A tryptophan in a loop, directly after a tyrosine and an arginine, is the most distinctive residue of this site on a bacterial DUF488 domain-containing protein. The binder is a nanobody. Its interfaces are generated by a model and then scored, so every structure and binding effect described here is computed rather than measured.

Target sequence: MITTSYYAQEKKIKNPVAISQQKYRWGTKSREYKKLAPPMYLVDYWKKGSITVEQYTEEYYRVVLSKLNPQEVLDEIIRIFGDDATLLCFEKAGEFCHRRLVAEWIEKGTGVEVPELQF

Starting nanobody: QVQLVESGGGLVQPGGSLRLSCVASGFTVSSYSDAFMGWFRQAPGKEREGLSLINLNDPSDTSYSDSVKGRFTISRDNAKNTVYLQMNSLKPEDTAVYYCVAKLAYRGSLDDYWGQGTQVTVSS

In silico complex, binder last:
Amino acid sequence: MITTSYYAQEKKIKNPVAISQQKYRWGTKSREYKKLAPPMYLVDYWKKGSITVEQYTEEYYRVVLSKLNPQEVLDEIIRIFGDDATLLCFEKAGEFCHRRLVAEWIEKGTGVEVPELQF
Amino acid sequence: QVQLVESGGGLVQPGGSLRLSCVASGFTVSSYSDAFMGWFRQAPGKEREGLSLINLNDPSDTSYSDSVKGRFTISRDNAKNTVYLQMNSLKPEDTAVYYCVAKLAYRGSLDDYWGQGTQVTVSS
Repeated sequence: MITTSYYAQEKKIKNPVAISQQKYRWGTKSREYKKLAPPMYLVDYWKKGSITVEQYTEEYYRVVLSKLNPQEVLDEIIRIFGDDATLLCFEKAGEFCHRRLVAEWIEKGTGVEVPELQF
Repeated sequence: QVQLVESGGGLVQPGGSLRLSCVASGFTVSSYSDAFMGWFRQAPGKEREGLSLINLNDPSDTSYSDSVKGRFTISRDNAKNTVYLQMNSLKPEDTAVYYCVAKLAYRGSLDDYWGQGTQVTVSS
């Protein structure tokens, strides 16, 4: 089952796959899937508080998700990383992050649930 | 504002030891989704090289570059906002400016904050 989580839980994650532009840290074990990474200008706007959750969501769909097919992305992740891949970004559980937008997008496009890991 | 102040650099003979300190201020760890401190170095004419990191939320979570593993130890003083680099078995190739770094994750961005650096010279 493909899942989501965040980098601070990386040591507890069997199969971590990073979906951010920036590397987590030197020595990370996460492999990368940058097709889902937001562009740095969007990250910068979010960091600075220059846009709302709604504006971020609209822009992320427009520049990243609308150019991709959710079934093809799901199939590619499983093929490259395995069916137990956990997609990681920086924000903690319960905070807004593009990983939950990806999870919703996959569920709506494929019917496959992509839950946030609980610890 | 984030401020990092290194100390403990100097001249030491090959095989000797030095302990670097970095005092951090101007941020609250709980305000960040993740927070690390650590050490990088830069020798003349070379790129900045990562040496060690410690997780500010889990001091047992440390990492080291292969070039210093077994010789250098990073630690944190829980009572102070300070990290240390204990450098043992120093070699001439360890000669560099040593920089403290804070790596703070906020709203999807991992930002680096740097100290001014402290010179370490390993020479006979």

Residues are numbered sequentially along each chain, not by an antibody scheme, and all mutations are in the binder. At the start, CDR1 meets target A8, Y24, R25, F90 and K92, while CDR2 reaches target K11, R25 and the tryptophan, W26. CDR3 touches target Q22, F90 and E91 in loops, and W46 and K47 in a helix. Each variant is compared with the parent sequence, the best design up to that point.

## Variant 1: D61E, G108Y, S109H

Combining D61E in CDR2 with G108Y and S109H in CDR3 makes predicted binding much weaker. In the parent sequence, binder D61 forms salt bridges with target K11 and R25, the G108 backbone hydrogen-bonds to target E91, and S109 rests against target K47. The model cannot place the variant reliably, so its contacts are unknown and no single mutation can be blamed.

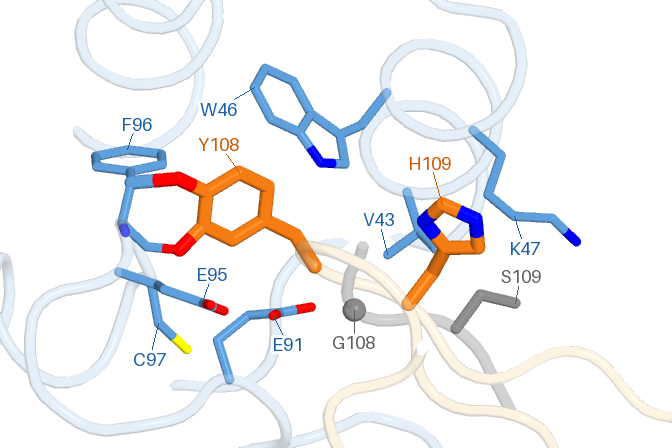
G108Y and S109H, with old side chains in gray and new ones in orange, near target residues including W46, K47 and E91 in blue. These views use one predicted model apiece and draw its polar contacts as dashes; the text follows the consensus of the predictions, so the two can differ.

## Variant 2: D112Y

D112Y in CDR3 ranks lower than the parent sequence. Neither the aspartate nor the tyrosine keeps a consistent contact with the target. Binder K103 gains a hydrogen bond to the backbone of target Y24, while binder S33 loses its hold on target F90 and K92, which suggests an indirect cost.

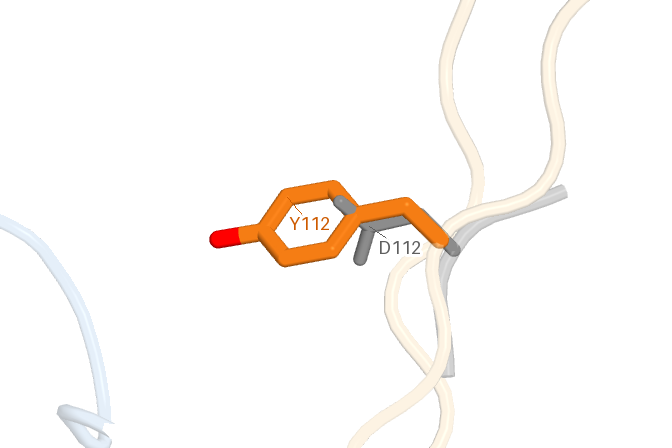
D112Y, with no target residue close enough to be drawn.

## Variant 3: S33H, F36Y, L53G

S33H and F36Y in CDR1, together with L53G in CDR2, are predicted to impair binding. The histidine trades the serine's contacts with target F90 and K92 for E91 and E95, and the tyrosine adds target W26 to the Y24 and R25 already covered. Glycine, having no side chain, nearly gives up the leucine's contact with that tryptophan. Other binder residues move onto target W26, but binder D61 loses its salt bridge to target K11. The individual effects cannot be separated.

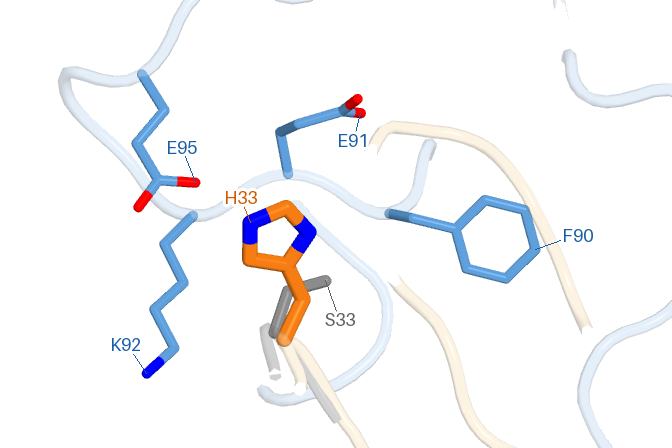
S33H beside target F90, E91, K92 and E95.

## Variant 4: G108R, S109A, L110I

The CDR3 mutations G108R, S109A and L110I come out far behind in the prediction. The original stretch hydrogen-bonds through its backbone to target E91 and Q22 and lies against target K47 and F90. Replacing a flexible glycine and adding a beta-branched isoleucine could disturb that backbone, but there is no dependable model of the complex to check this against.

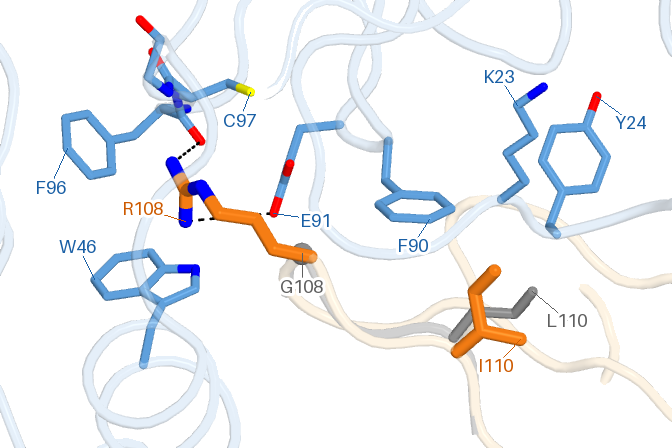
G108R and L110I among target residues including Y24, W46, F90 and E91.

## Variant 5: A35V

With A35V in CDR1, the nanobody is less likely to bind, by the model. Neither side chain has a lasting contact with the target, but the neighbours shift. Binder S33 gives up its bond to target F90 and its packing against K92 for a backbone bond to that lysine, and binder D34 leaves target A8. The extra bulk may displace the loop, at a cost that new contacts from binder N55 and Y106 do not repay.

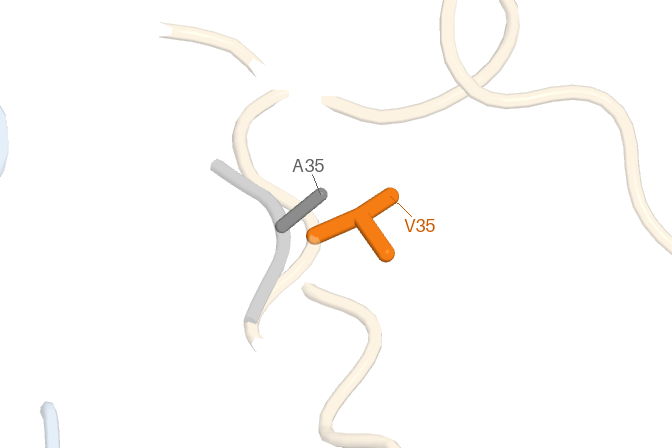
A35V, with no target residue near enough to appear.

## Variant 6: D34I, G108F, D111Q

Predicted binding is weaker with D34I in CDR1 and G108F and D111Q in CDR3. The phenylalanine keeps the backbone bond to target E91 and settles against target W46, Y56, F96 and C97. The isoleucine reaches target Y7 but cannot make the aspartate's hydrogen bond to target Y24, and the glutamine reduces a salt bridge with target K47 to a hydrogen bond. The lost polar interactions may outweigh the added packing, though no mutation is isolated here.

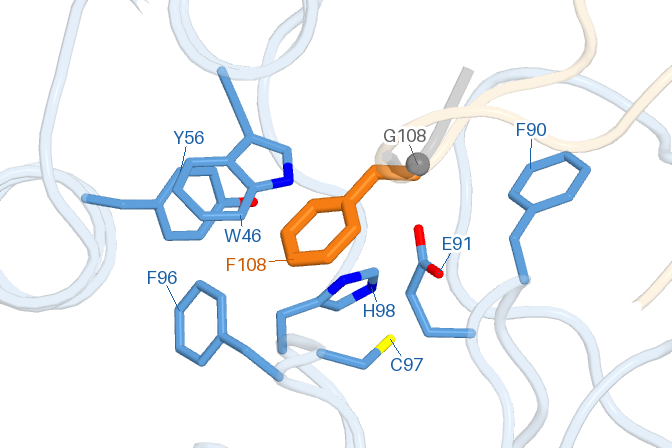
G108F with target residues including W46, Y56, E91, F96 and C97.

## Variant 7: D111Y

D111Y alone ranks far lower. The parent's CDR3 aspartate forms a salt bridge with target K47, and with tyrosine there the model finds no convincing arrangement of the complex. A small acidic side chain probably suits this lysine better than a bulky neutral one, a reading that also fits variant 6.

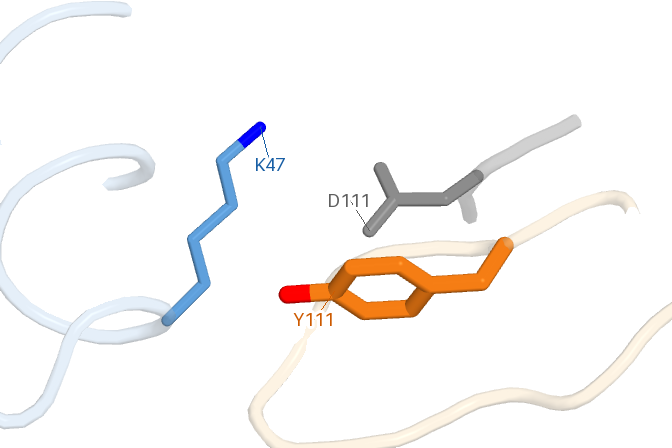
D111Y next to target K47.

## Variant 8: F36Y, A105V, D112Y

F36Y in CDR1 with A105V and D112Y in CDR3 is predicted to impair binding severely. In the parent sequence, binder F36 lies against target Y24 and R25, A105 touches target F90, and D112 has no regular partner. Valine might crowd the alanine's contact, but the variant's placement is too uncertain to explain the result.

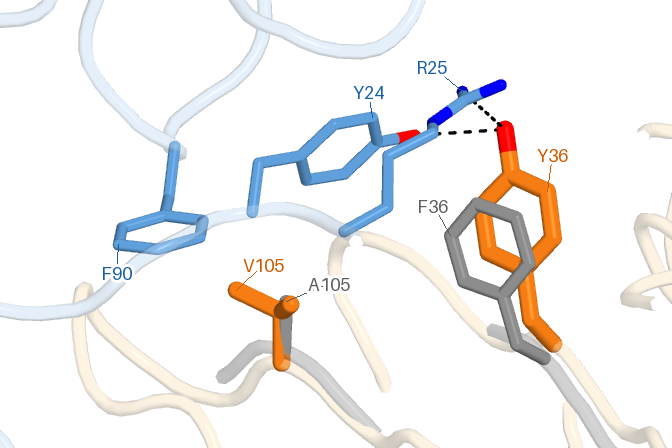
F36Y and A105V with target Y24, R25 and F90.

## Variant 9: F36N

F36N in CDR1 comes out ahead in the prediction and becomes the parent sequence. The ring's packing against target Y24 and R25 gives way to a hydrogen bond with R25, and binder L53 now also touches that arginine. Binder S33 moves from target F90 and K92 to E95, and D61 loses its salt bridge to target K11. An amide is a natural hydrogen-bond partner for arginine, which may account for the gain, although the surrounding shifts could contribute.

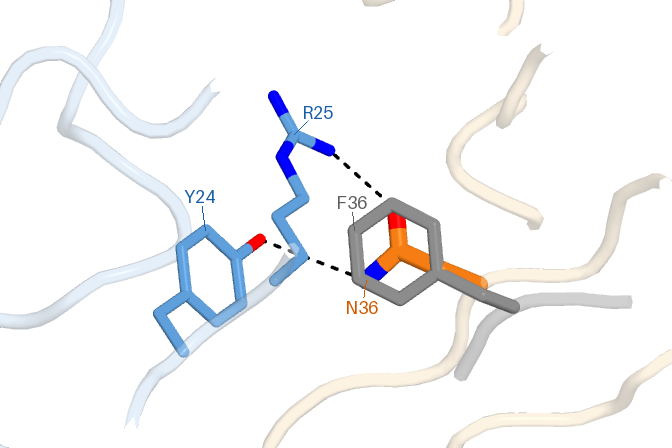
F36N beside target Y24 and R25.

## Variant 10: D112Y

Added to the parent sequence carrying N36, D112Y makes predicted binding weaker. The tyrosine again finds no stable contact. Binder D61 and T62 engage target K11, and K103 bonds to the backbone of target Y24, but binder N36 and L53 lose their newly acquired interactions with target R25. That loss is a plausible cause.

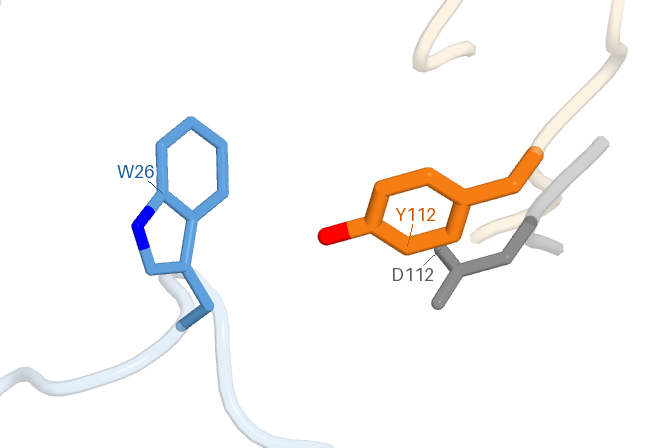
D112Y near target W26.

## Variant 11: N55D

N55D in CDR2 falls behind in the prediction. The asparagine only grazes target Y24, and the aspartate has no persistent partner. Binder S33 loses its hydrogen bond to target E95 and D34 its contact with target A8, so the added charge may act by unsettling CDR1.

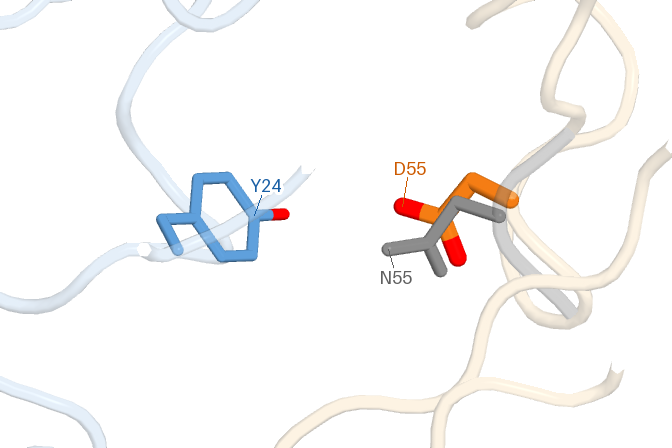
N55D near target Y24.

## Variant 12: L53V

L53V in CDR2 is predicted to improve binding, and it is carried forward with F36N. Valine keeps the leucine's contacts with target R25 and W26, and binder N36 now also presses against the arginine. A shorter hydrophobic side chain may let the surfaces fit more closely while preserving the packing that glycine all but lost in variant 3.

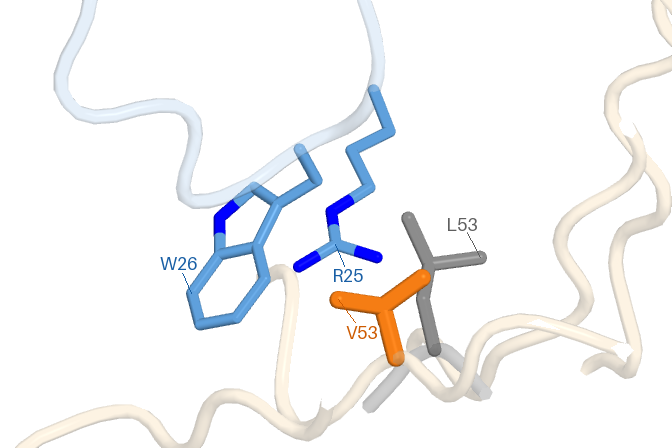
L53V against target R25 and W26.

## Variant 13: N36F, K103G, D112Y

N36F, a reversion in CDR1, ranks higher in combination with K103G and D112Y in CDR3, and all three enter the parent sequence. The restored phenylalanine gives up the asparagine's hydrogen bonds to target Y24 and R25 but lies across both and W26 as well. Glycine removes the lysine's contact with target R25, binder Y112 now reaches target W26, and binder S33 regains its bond to the backbone of target F90.

D112Y alone ranks lower in both earlier backgrounds, so its effect seems to depend on its surroundings. Removing a long, positive side chain from beside the target's arginine may ease repulsion and leave room for the aromatic rings to gather around the tryptophan. K103G is not tested alone, however, so the credit belongs to the combination.

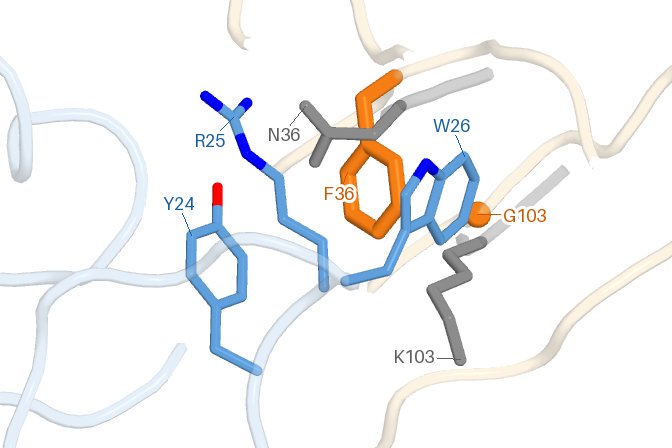
N36F and K103G with target Y24, R25 and W26.

## Variant 14: S60D

S60D in CDR2 leaves predicted binding essentially unchanged, and the parent sequence keeps its serine. Both residues hydrogen-bond to target K11 through the backbone, which probably explains why the swap matters so little. The added negative charge forms no salt bridge with the lysine.

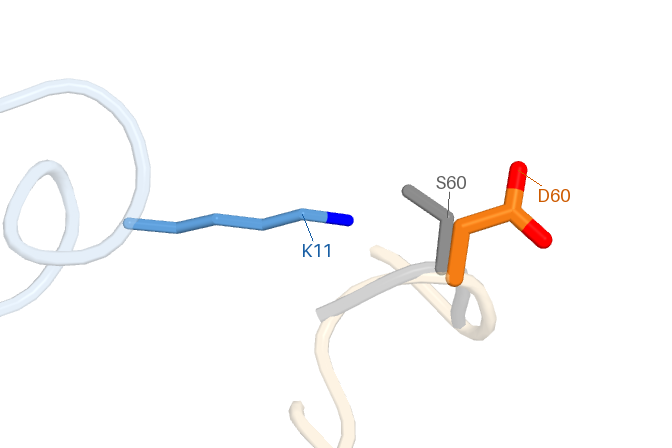
S60D beside target K11.

## Variant 15: F36L

By the model, F36L makes the nanobody less likely to bind. Leucine still touches target Y24 and W26 but misses R25. New contacts appear elsewhere, including a salt bridge from binder D58 to target K11, while binder S33, S60 and L110 lose contacts with target F90, K11 and Y24 respectively. In this background a broad, flat ring seems to cover the loop better than a smaller aliphatic group.

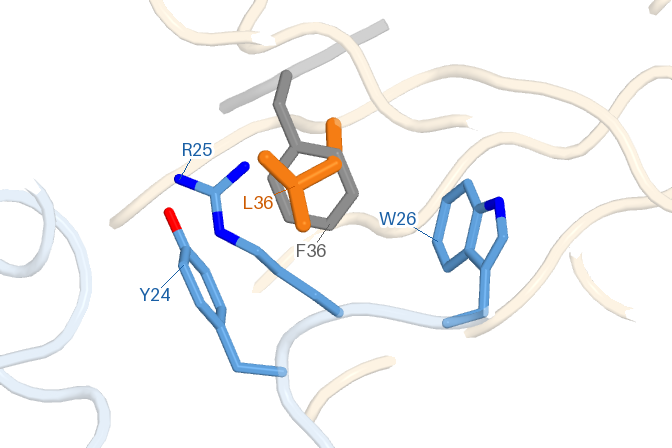
F36L with target Y24, R25 and W26.

## Variant 16: F36D

Predicted binding is far weaker with F36D. The aspartate hydrogen-bonds to target Y24 and forms a salt bridge with R25, but it does not reach W26, and binder S33 loses its bond to target F90. Since neutral asparagine is favored here in an earlier background, polarity alone is an unlikely explanation. The cost may come from lost packing and from burying a charge among aromatic rings.

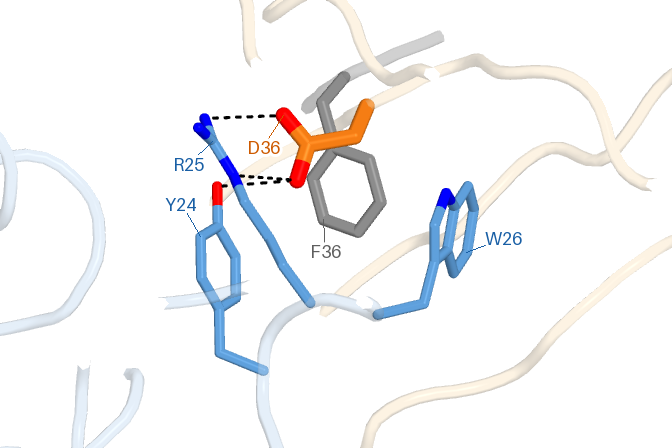
F36D with target Y24, R25 and W26.

## Variant 17: D34K, F36R, S109M

D34K and F36R in CDR1, with S109M in CDR3, come out far behind in the prediction. In the parent sequence, binder D34 touches target A8 and hydrogen-bonds to Y24, F36 spans target Y24 to W26, and S109 meets target K47. New positive charges near target R25 could be repelled, but the model yields no trustworthy complex to show this.

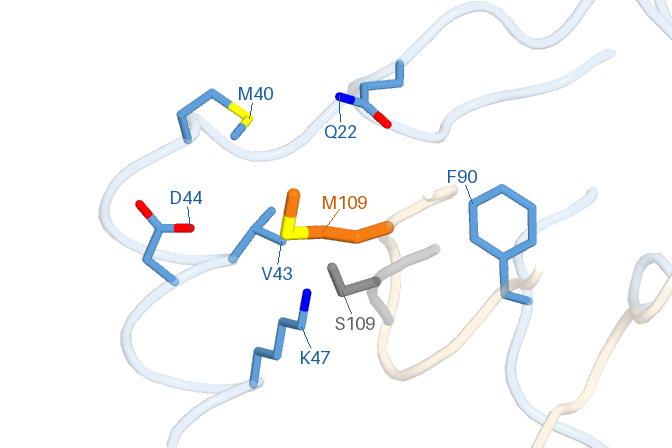
S109M among target residues including Q22, V43, K47 and F90.

## What the predictions favor

The best design is variant 13, which ranks far higher than the starting nanobody. It differs from the start by L53V, K103G and D112Y, position 36 having returned to phenylalanine.

Final nanobody: QVQLVESGGGLVQPGGSLRLSCVASGFTVSSYSDAFMGWFRQAPGKEREGLSVINLNDPSDTSYSDSVKGRFTISRDNAKNTVYLQMNSLKPEDTAVYYCVAGLAYRGSLDYYWGQGTQVTVSS

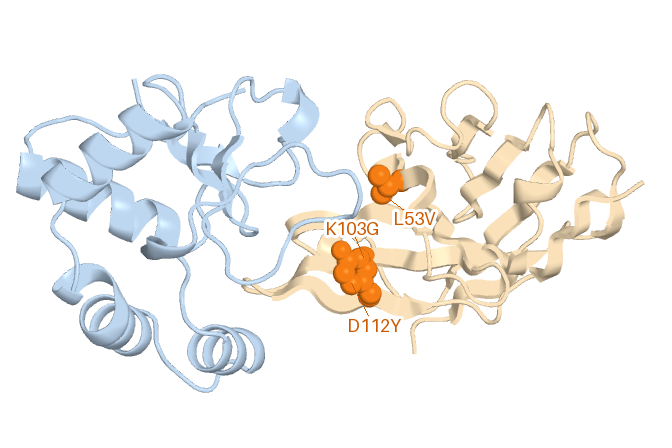
The whole final complex, with the target in pale blue, the binder in pale orange and the side chains that differ from the start as orange spheres.

The predictions favor a binder that surrounds the target's Y24, R25 and W26 with aromatic and compact hydrophobic side chains. Binder F36 spans that loop, and F40, V53, V101 and Y112 join it against the tryptophan, to which the S52 backbone also bonds. Valine is preferred to leucine at position 53. Tyrosine at 112 ranks higher only alongside G103, V53 and F36, and in that setting phenylalanine at 36 is preferred to leucine and strongly preferred to aspartate. In the starting background, with K103 present, asparagine ranks above it.

Around this core, the favored binder keeps its acidic residues: D34 for target Y24, D61 for target R25 and, with the most direct support, D111 for target K47. It also retains the backbone bonds from G108 and L110 to target E91 and Q22, and small residues at 105 and 109, although these positions are only changed in combinations. Position 60 accepts either serine or aspartate. The predictions argue against tyrosine at 111, a charge at 36, and valine at 35 or aspartate at 55, which seem to disturb neighbouring contacts while making none of their own.